The binder covered a largely helical surface of a putative Fis-like DNA-binding protein from bacteria. That surface ran from a patch of hydrophobic side chains, across a stretch of glutamate and arginine, to a short loop and the C-terminal tail. The binder was a nanobody (VHH) of 120 residues, numbered here sequentially along its chain rather than by an antibody scheme. All structures and effects on binding described here were computed, and none was measured in a laboratory.

Target sequence: MTAESRMLTRDRDIDMPLPSTPDDSGRLCEHVRLAVDQYLRALDGYVANGLYEMVIQEVERPMLEAVLIYCGHNQSKAAQVLGMSRSTLRKKMSQHGLA

Starting design: EVQLVESGGGLVQAGGSLRLSCAASGFSVRDYTMYWYRQAPGKEREWVAAIASTGVTGYADSVKGRFTISRDNSKNTVYLQMNSLKPEDTAVYYCNVYIKPFGSPGRNYWGQGTQVTVSS

Folding the sequences together gives this model.
């Protein structure tokens, strides 16, 4: 076990369990945090605009894609797994260039 | 520049097999979900198969058990092995990838397609 947050948070030898497990908690949020930090640094003091939607769209597409692949592109099954209506799923697929 | 080039199509008898290839350039197939679509005359383009960056695969019900998608990262190439071909599989087959840089609009890239014709 490695040292705590000031230098390094704990030793995480299991980098990519499938699916994510409780011992891997926070890994999605860490990827999001790192991406946002990088974006904010690149602004060089300029005002950010639309960051919330940008991040949501970035996360949303791979989630939809993974579920669609799992369901063999059966939109009824995919909508059920995602917990949304079929019409909502079709709208989001169009928004994200998912055919 | 992103490019996708399909090959391996042709005329084959029903019950036969073909292997399609999609040679990619301008990006690494390792890092993206790669897709096969097909379009028969007078029909809309339909999803056939996908292979995610994780290696997870998915197939349309109409081809499940007969088609296998795979990739060779060292050759930057994706394959579609098509077995037990039926006349209904006759179509132009397209390779596809969606690429979206953070903070920029995404874009779908398509190859020119390769014709597969299955005769009875």
């Amino acid at each position: 076990m490695t040292a705590e947050s000031r230098m390094l948070t704990r030793d995480r030898d299991i980098d990519m369990p499938l699916p994510s497990t409780p011992d891997d908690s926070g890994r999605l949020c860490e990827h999001v945090r790192l991406a946002v930090d990088q974006y904010l640094r690149a602004l060089d003091g300029y005002v950010a605009n639309g960051l919330y939607e940008m991040v949501i769209q970035e996360v949303e597409r791979p989630m939809l894609e993974a579920v669609l692949i799992y369901c063999g592109h059966n939109q009824s099954k995919a909508a059920q797994v995602l917990g949304m209506s079929r019409s909502t799923l079709r709208k989001k697929m169009s928004q994200h260039g998912l055919a | 520049e992103v490019q996708l080039v399909e090959s391996g199509g042709g005329l084959v008898q029903a019950g036969g097999s073909l292997r399609l290839s999609c040679a990619a350039s301008g990006f690494s197939v390792r890092d993206y979900t790669m897709y096969w679509y097909r379009q028969a005359p007078g029909k809309e383009r339909e999803w056939v198969a996908a292979i995610a960056s994780t290696g997870v695969t998915g197939y349309a019900d109409s081809v499940k058990g007969r088609f296998t998608i795979s990739r060779d990262n060292s050759k930057n190439t994706v394959y579609l092995q098509m077995n037990s071909l039926k006349p209904e599989d006759t179509a132009v087959y397209y390779c596809n990838v969606y690429i979206k840089p953070f903070g920029s609009p995404g874009r779908n890239y398509w190859g020119q397609g390769t014709q597969v014709t299955v005769s009875s």

In the starting model, binder T33 and Y35 in CDR1 hydrogen-bonded to and packed against target E65, while A50 in CDR2 rested on target I69. From the binder's framework, W47 lay against target G72 and H73, and Y37 against target A99. In CDR3, Y98 packed on target R61, K100 formed a salt bridge with target E58, F102 met target Y39, M54 and E58, and N108 hydrogen-bonded to the backbone of target G97. Each trial made one substitution in the baseline, the best design up to that point, and was compared with it.

Trial 1 made Y98R in CDR3, replacing the tyrosine that packed on target R61. The Y98R variant was predicted to bind the target worse and was set aside. The model gave no reliable pose, so its contacts could not be read, but placing a positive charge beside the target's arginine may have caused repulsion.

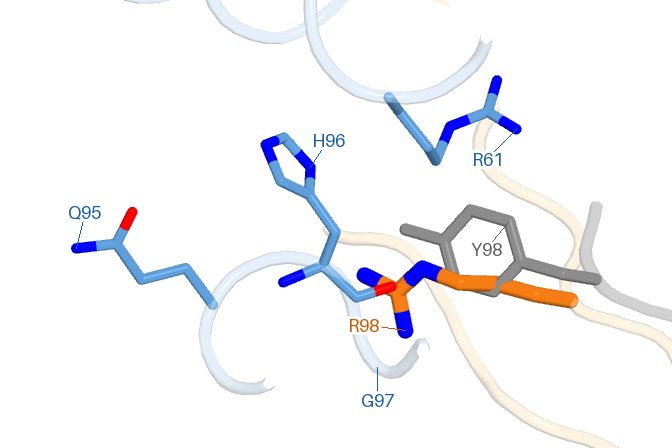
Y98R with target R61, Q95, H96 and G97, showing the old side chain in gray, the new one in orange and target residues in blue. Dashes in these pictures mark polar contacts in a single prediction; the text counts only contacts that most of the models share.

Trial 2 exchanged the same tyrosine against target R61 for a larger aromatic, Y98W. Under Y98W, predicted binding was essentially unaffected, and the tyrosine stayed. The tryptophan also packed on R61. Either ring can lie against an arginine side chain, and the extra area apparently added little.

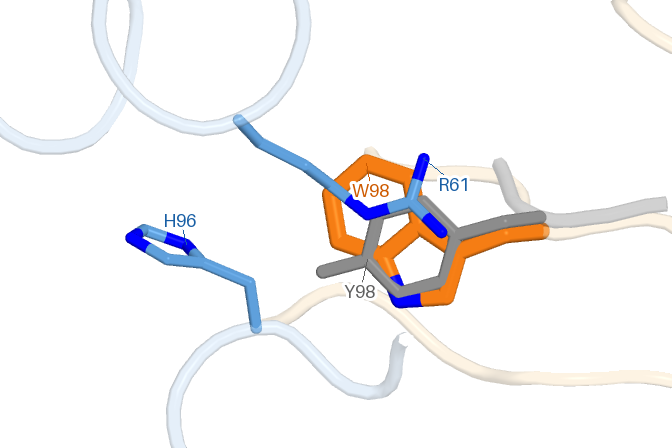
Y98W with target R61 and H96.

Trial 3 made G103W in CDR3, where the glycine only grazed target M54. With G103W introduced, the predicted affinity rose, and this design became the baseline. The tryptophan packed on target A35, Y39, M54, V55 and E58, and its backbone hydrogen-bonded to E58. Elsewhere, binder F102 gained contact with target A35, and binder Y37 lost contact with target A99. The gain probably came from covering a hydrophobic patch that glycine, having no side chain, could not reach.

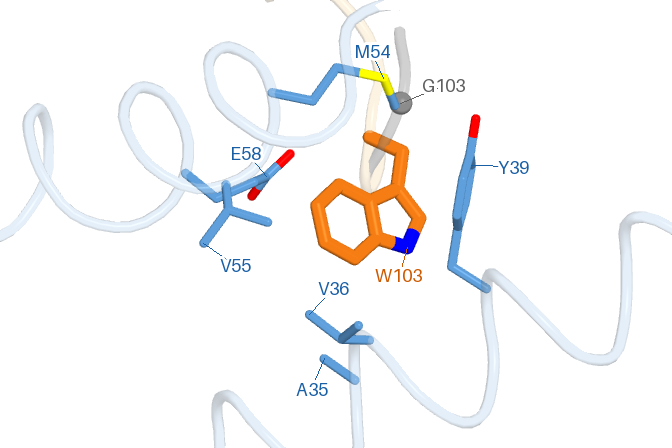
G103W with target A35, V36, Y39, M54, V55 and E58.

Trial 4 made K100H, changing the CDR3 lysine that formed the salt bridge with target E58. The result was likely a far poorer binder than the baseline, and the lysine was kept. Histidine hydrogen-bonded to E58 and packed against it, but the pose shifted, and binder W103 lost both its packing and its backbone hydrogen bond to that glutamate. Shorter and mostly uncharged at neutral pH, histidine seemed unable to stand in for the ion pair.

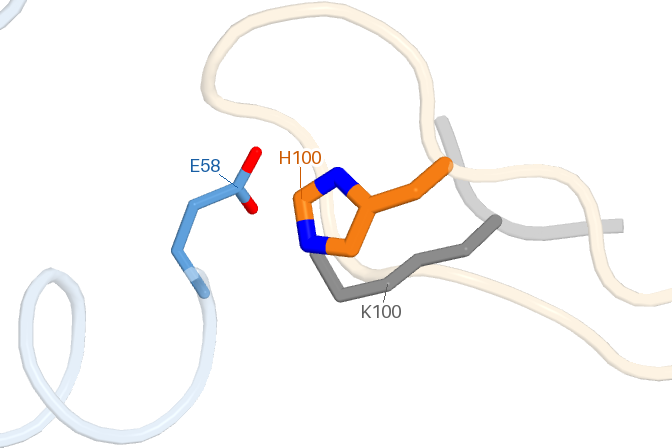
K100H with target E58.

Trial 5 made G58Y in the binder's CDR2, at a glycine that lightly brushed target I69. Relative to the baseline, G58Y made the predicted interaction far weaker, and it was dropped. No dependable pose emerged to show why. There may have been no room for a ring, or the binder's backbone may have needed the flexibility of glycine.

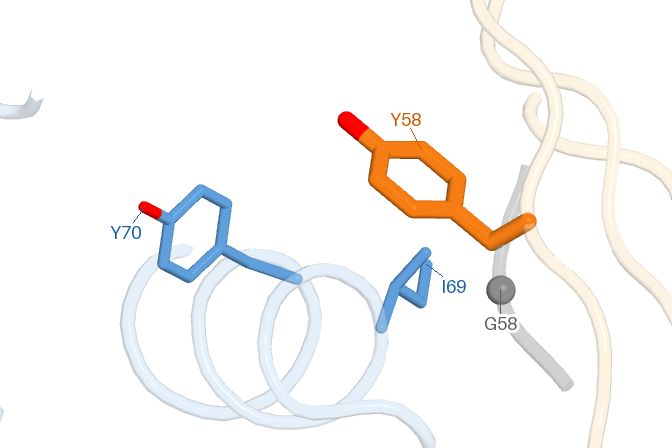
Binder G58Y with target I69 and Y70.

Trial 6 returned to the binder tyrosine lying on target R61, with Y98Q. The substitution seemed to leave predicted affinity where it was, and the baseline stood. Glutamine still packed on R61 and added hydrogen bonds to it and to the backbone of target H96. These polar contacts may simply have offset the loss of the ring. Position 98 thus accepted neutral side chains of quite different character.

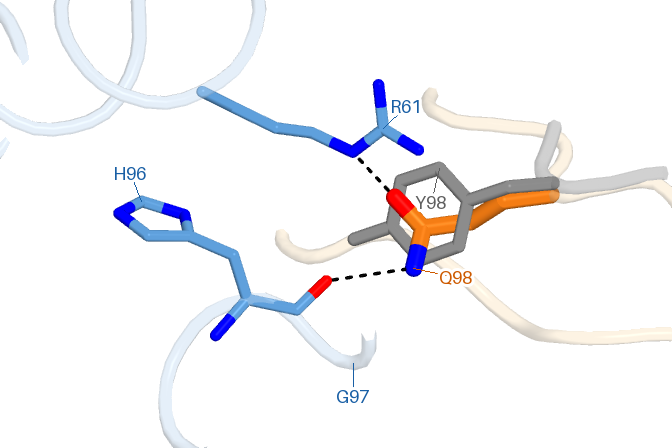
Y98Q with target R61, H96 and G97.

Trial 7 made Y59P in CDR2, where the tyrosine had only marginal contact with target G72. The Y59P variant was predicted to bind worse and was not kept. Proline met G72 just as faintly, but more distant hydrogen bonds disappeared, from the backbone of binder W103 to target E58 and from binder N108 to the backbone of target G97. Proline restricts the main chain and lacks an amide hydrogen, so it may have distorted this strand and altered how the binder sat.

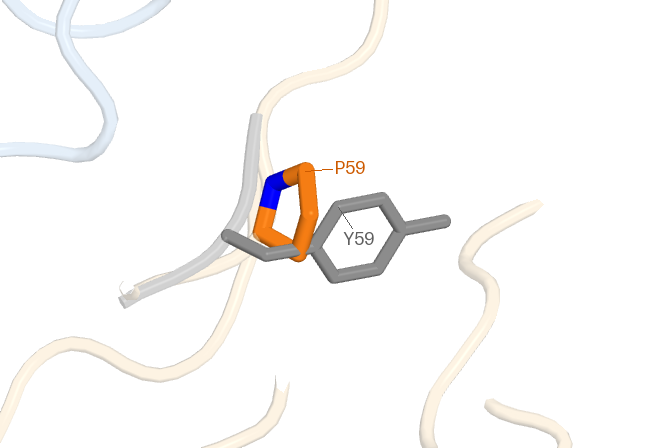
Y59P, with no target residue close enough to be drawn.

Trial 8 made F102N in CDR3, replacing a phenylalanine that in the current baseline packed on target A35. Under F102N, predicted binding was better, and the substitution was carried forward alongside G103W. The asparagine did little more than graze target E58, so new contacts did not explain the gain. Possibly, with W103 covering the hydrophobic patch, a small polar neighbour suited the loop better than a second bulky ring.

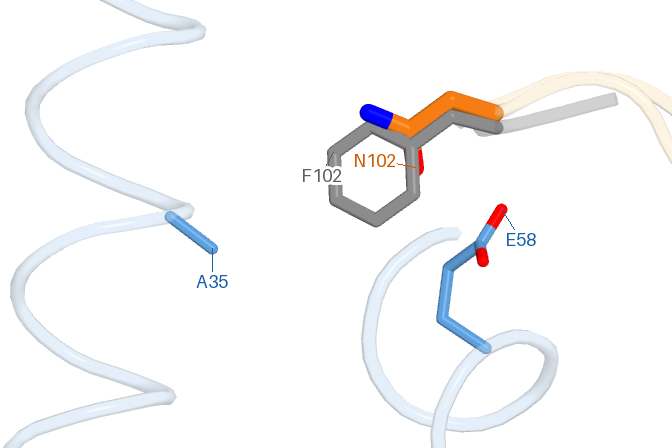
F102N with target A35 and E58.

Trial 9 made Y59F, removing the hydroxyl from the CDR2 tyrosine that skimmed target G72. With Y59F introduced, the computed affinity held steady, and the baseline was unchanged. Phenylalanine made the same slight contact, which suggested that the hydroxyl contributed little.

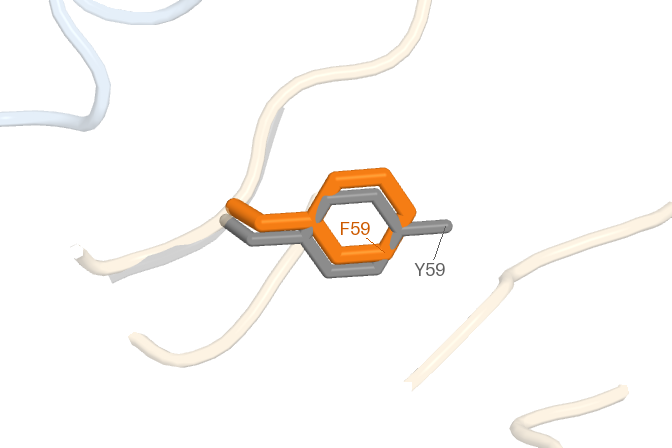
Y59F, with no target residue near enough to appear.

Trial 10 made the reversion W103G, removing the tryptophan that packed on target A35, Y39, M54, V55 and E58 and bonded to E58 through its backbone. This was likely a poorer binder than the baseline, so the tryptophan remained. Glycine held no lasting contact with the target. The result supported the reading that the large side chain was responsible for the earlier gain, and indicated that it still mattered with asparagine next to it.

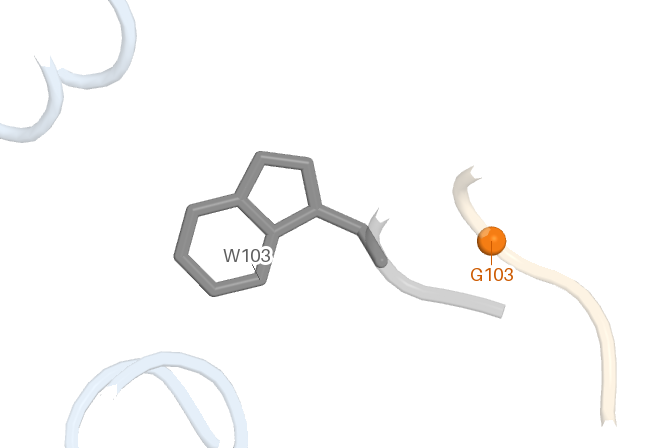
W103G, with the old binder laid onto the new pose and no target residue close enough to be drawn.

Trial 11 made K100Q, again at the lysine paired with target E58. Relative to the baseline, K100Q made the modelled interaction far weaker, and it was rejected. Glutamine hydrogen-bonded to E58 but could not form a salt bridge. Since histidine and glutamine both kept a hydrogen bond and both fared much worse, the lysine's positive charge, perhaps together with its reach, appeared to be what counted.

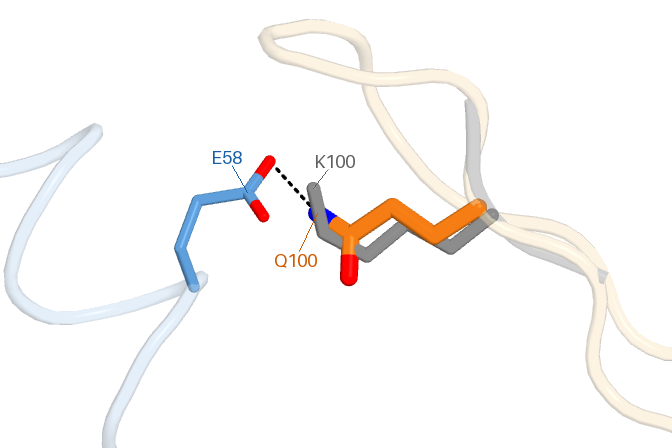
K100Q with target E58.

Trial 12 made S104K in CDR3, at a serine in glancing contact with target E58. It appeared to leave predicted affinity where it was, and the serine stayed. The lysine also only brushed E58 and formed no salt bridge. A positive charge near the glutamate was apparently of little use unless positioned to pair with it.

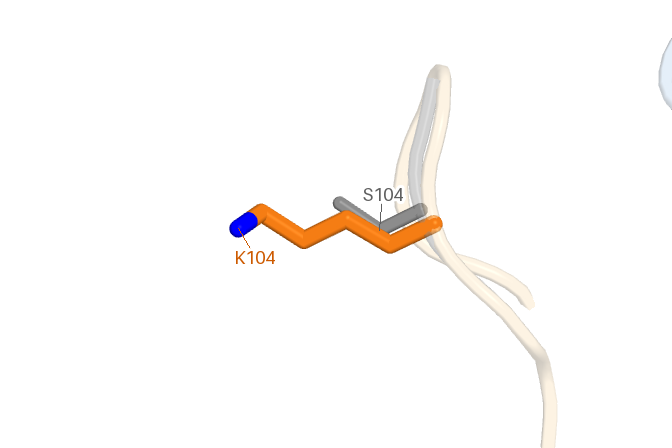
S104K, with no target residue within drawing distance.

Trial 13 made N102K, changing the CDR3 asparagine that grazed target E58. The N102K variant was predicted to bind worse, and asparagine was retained. The lysine did not pair with E58 and instead made faint contact with target Q38. Such slight contacts did not account for the loss, although both lysine and phenylalanine were larger than asparagine, which hinted at a preference for a compact residue here.

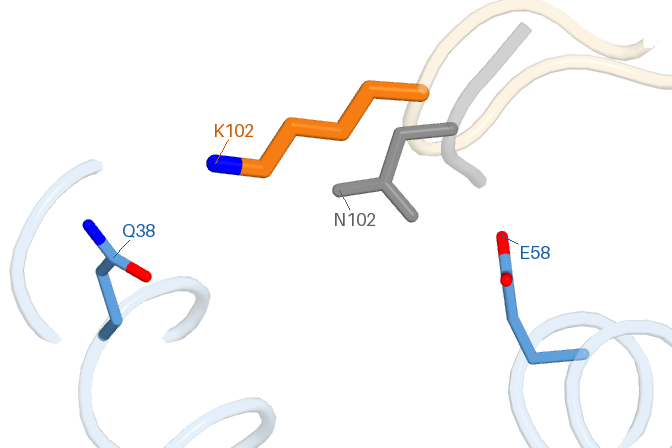
N102K with target Q38 and E58.

Trial 14 made T57D in CDR2, where the threonine just reached target I69. Under T57D, computed binding was unaffected, and the substitution was not adopted. Aspartate touched I69 equally lightly, probably too lightly for a charge beside that hydrophobic residue to carry much cost.

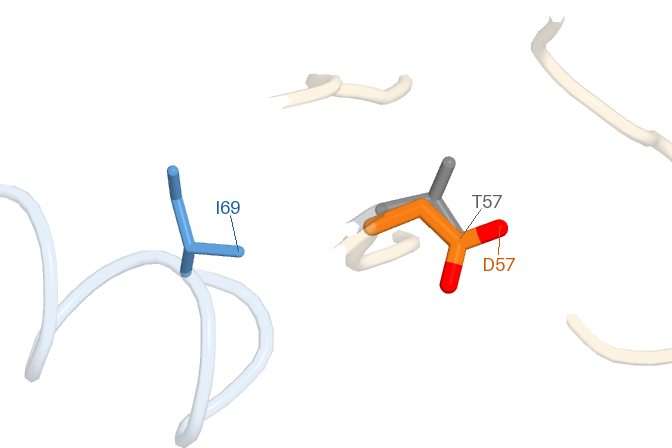
T57D with target I69.

Trial 15 made Y59S, shrinking the CDR2 tyrosine that skimmed target G72. With Y59S introduced, the predicted affinity held steady, leaving the baseline in place. Serine kept the same marginal contact, so the ring seemed as dispensable as the hydroxyl.

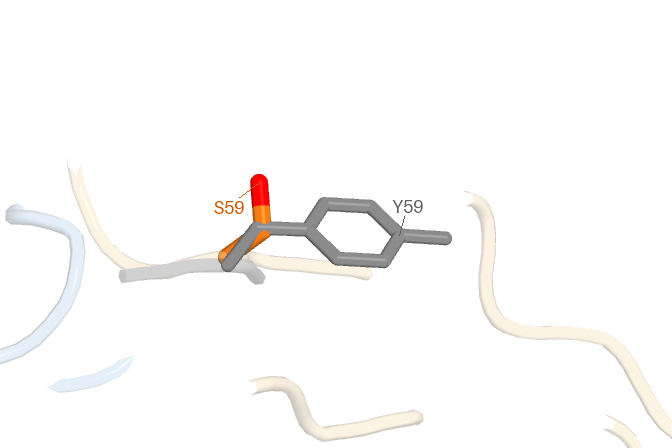
Y59S, with no target residue close enough to be shown.

Trial 16 made Y35N in CDR1, replacing a tyrosine that both hydrogen-bonded to and packed on target E65. The variant was likely a better binder than the baseline and took its place, keeping G103W and F102N. Asparagine made no persistent contact with the target, so the contacts alone did not explain the improvement. Binder T33 still engaged E65, and the tyrosine may have crowded the glutamate or shielded it from water at a cost that its hydrogen bond did not repay.

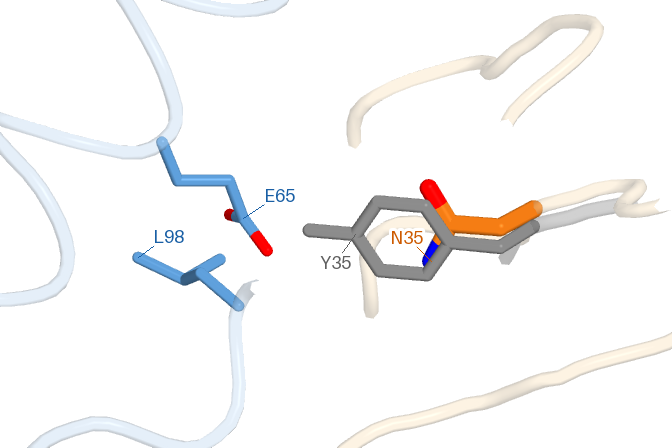
Binder Y35N with target E65 and L98.

Trial 17 made W103R, at the tryptophan that now packed on target L51 as well as A35, Y39, M54, V55 and E58, with its backbone still bonded to E58. Relative to the baseline, W103R made the predicted interaction weaker, and it was discarded. Arginine found no stable contact, despite the acidic residue beside the patch. Taken with the glycine result, this suggested that the site needed a broad hydrophobic surface, which a long charged side chain could not supply.

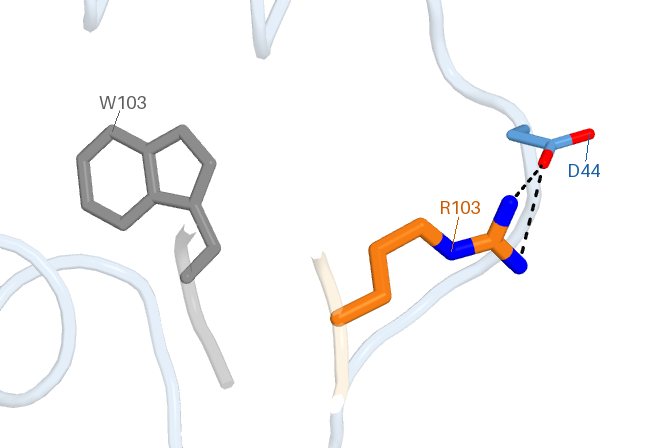
W103R with target D44, the old binder laid onto the new pose.

Trial 18 made Y59Q, again at the tyrosine on the fringe of target G72. It seemed to leave modelled affinity where it was, and the baseline stood. Glutamine, too, merely brushed G72. With phenylalanine, serine and glutamine all tolerated, the earlier loss with proline looked more like a backbone effect than a missing side-chain contact.

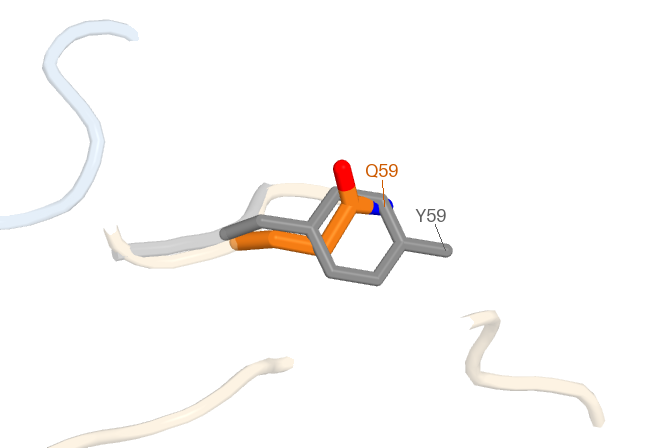
Y59Q, with no target residue near enough to be drawn.

Trial 19 made T57V, swapping hydroxyl for methyl on the threonine that just reached target I69. The T57V variant was predicted to bind about as well and was not carried forward. Valine came no more firmly against I69. As neither added charge nor added hydrophobicity made a difference, this position probably lay at the edge of the interface.

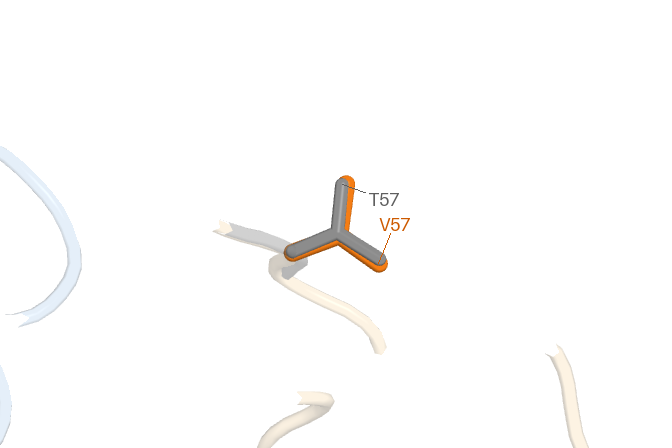
T57V, with no target residue close enough to appear.

The best design overall was the one from trial 16, carrying Y35N+F102N+G103W. It was predicted to bind far better than the starting design, although its modelled interface was only moderately confident.

Final design: EVQLVESGGGLVQAGGSLRLSCAASGFSVRDYTMNWYRQAPGKEREWVAAIASTGVTGYADSVKGRFTISRDNSKNTVYLQMNSLKPEDTAVYYCNVYIKPNWSPGRNYWGQGTQVTVSS

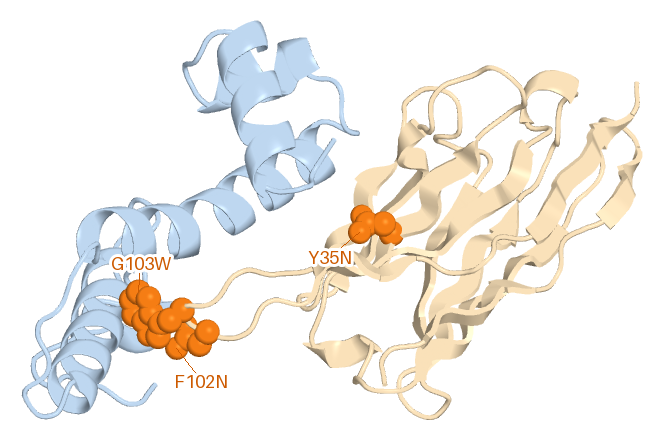
The whole final complex, with the target in pale blue, the binder in pale orange and the side chains that differ from the start as orange spheres.

Against this target, the predictions favored two features of CDR3 above all. One was a large aromatic side chain at binder position 103, where tryptophan covered target A35, Y39, L51, M54 and V55 and engaged E58. The other was lysine at binder position 100, in a salt bridge with that same glutamate. Binder position 98 suited a neutral residue able to lie against target R61, whether tyrosine, tryptophan or glutamine. At binder positions 35 and 102, the small polar asparagine was preferred to the original aromatics, although it made little or no contact.

The rest of the modelled interface came from binder T33 on target E65, W47 on target G72 and H73, A50 on target I69, and N108 on the backbone of target G97. None of these was varied, so their individual worth remained unknown. Binder positions 57, 59 and 104 offered room for change but no predicted gain. The predictions argued against giving up the charge at binder position 100, and against glycine or arginine at 103, arginine at 98, lysine at 102, proline at 59, and a bulky ring in place of the glycine at 58.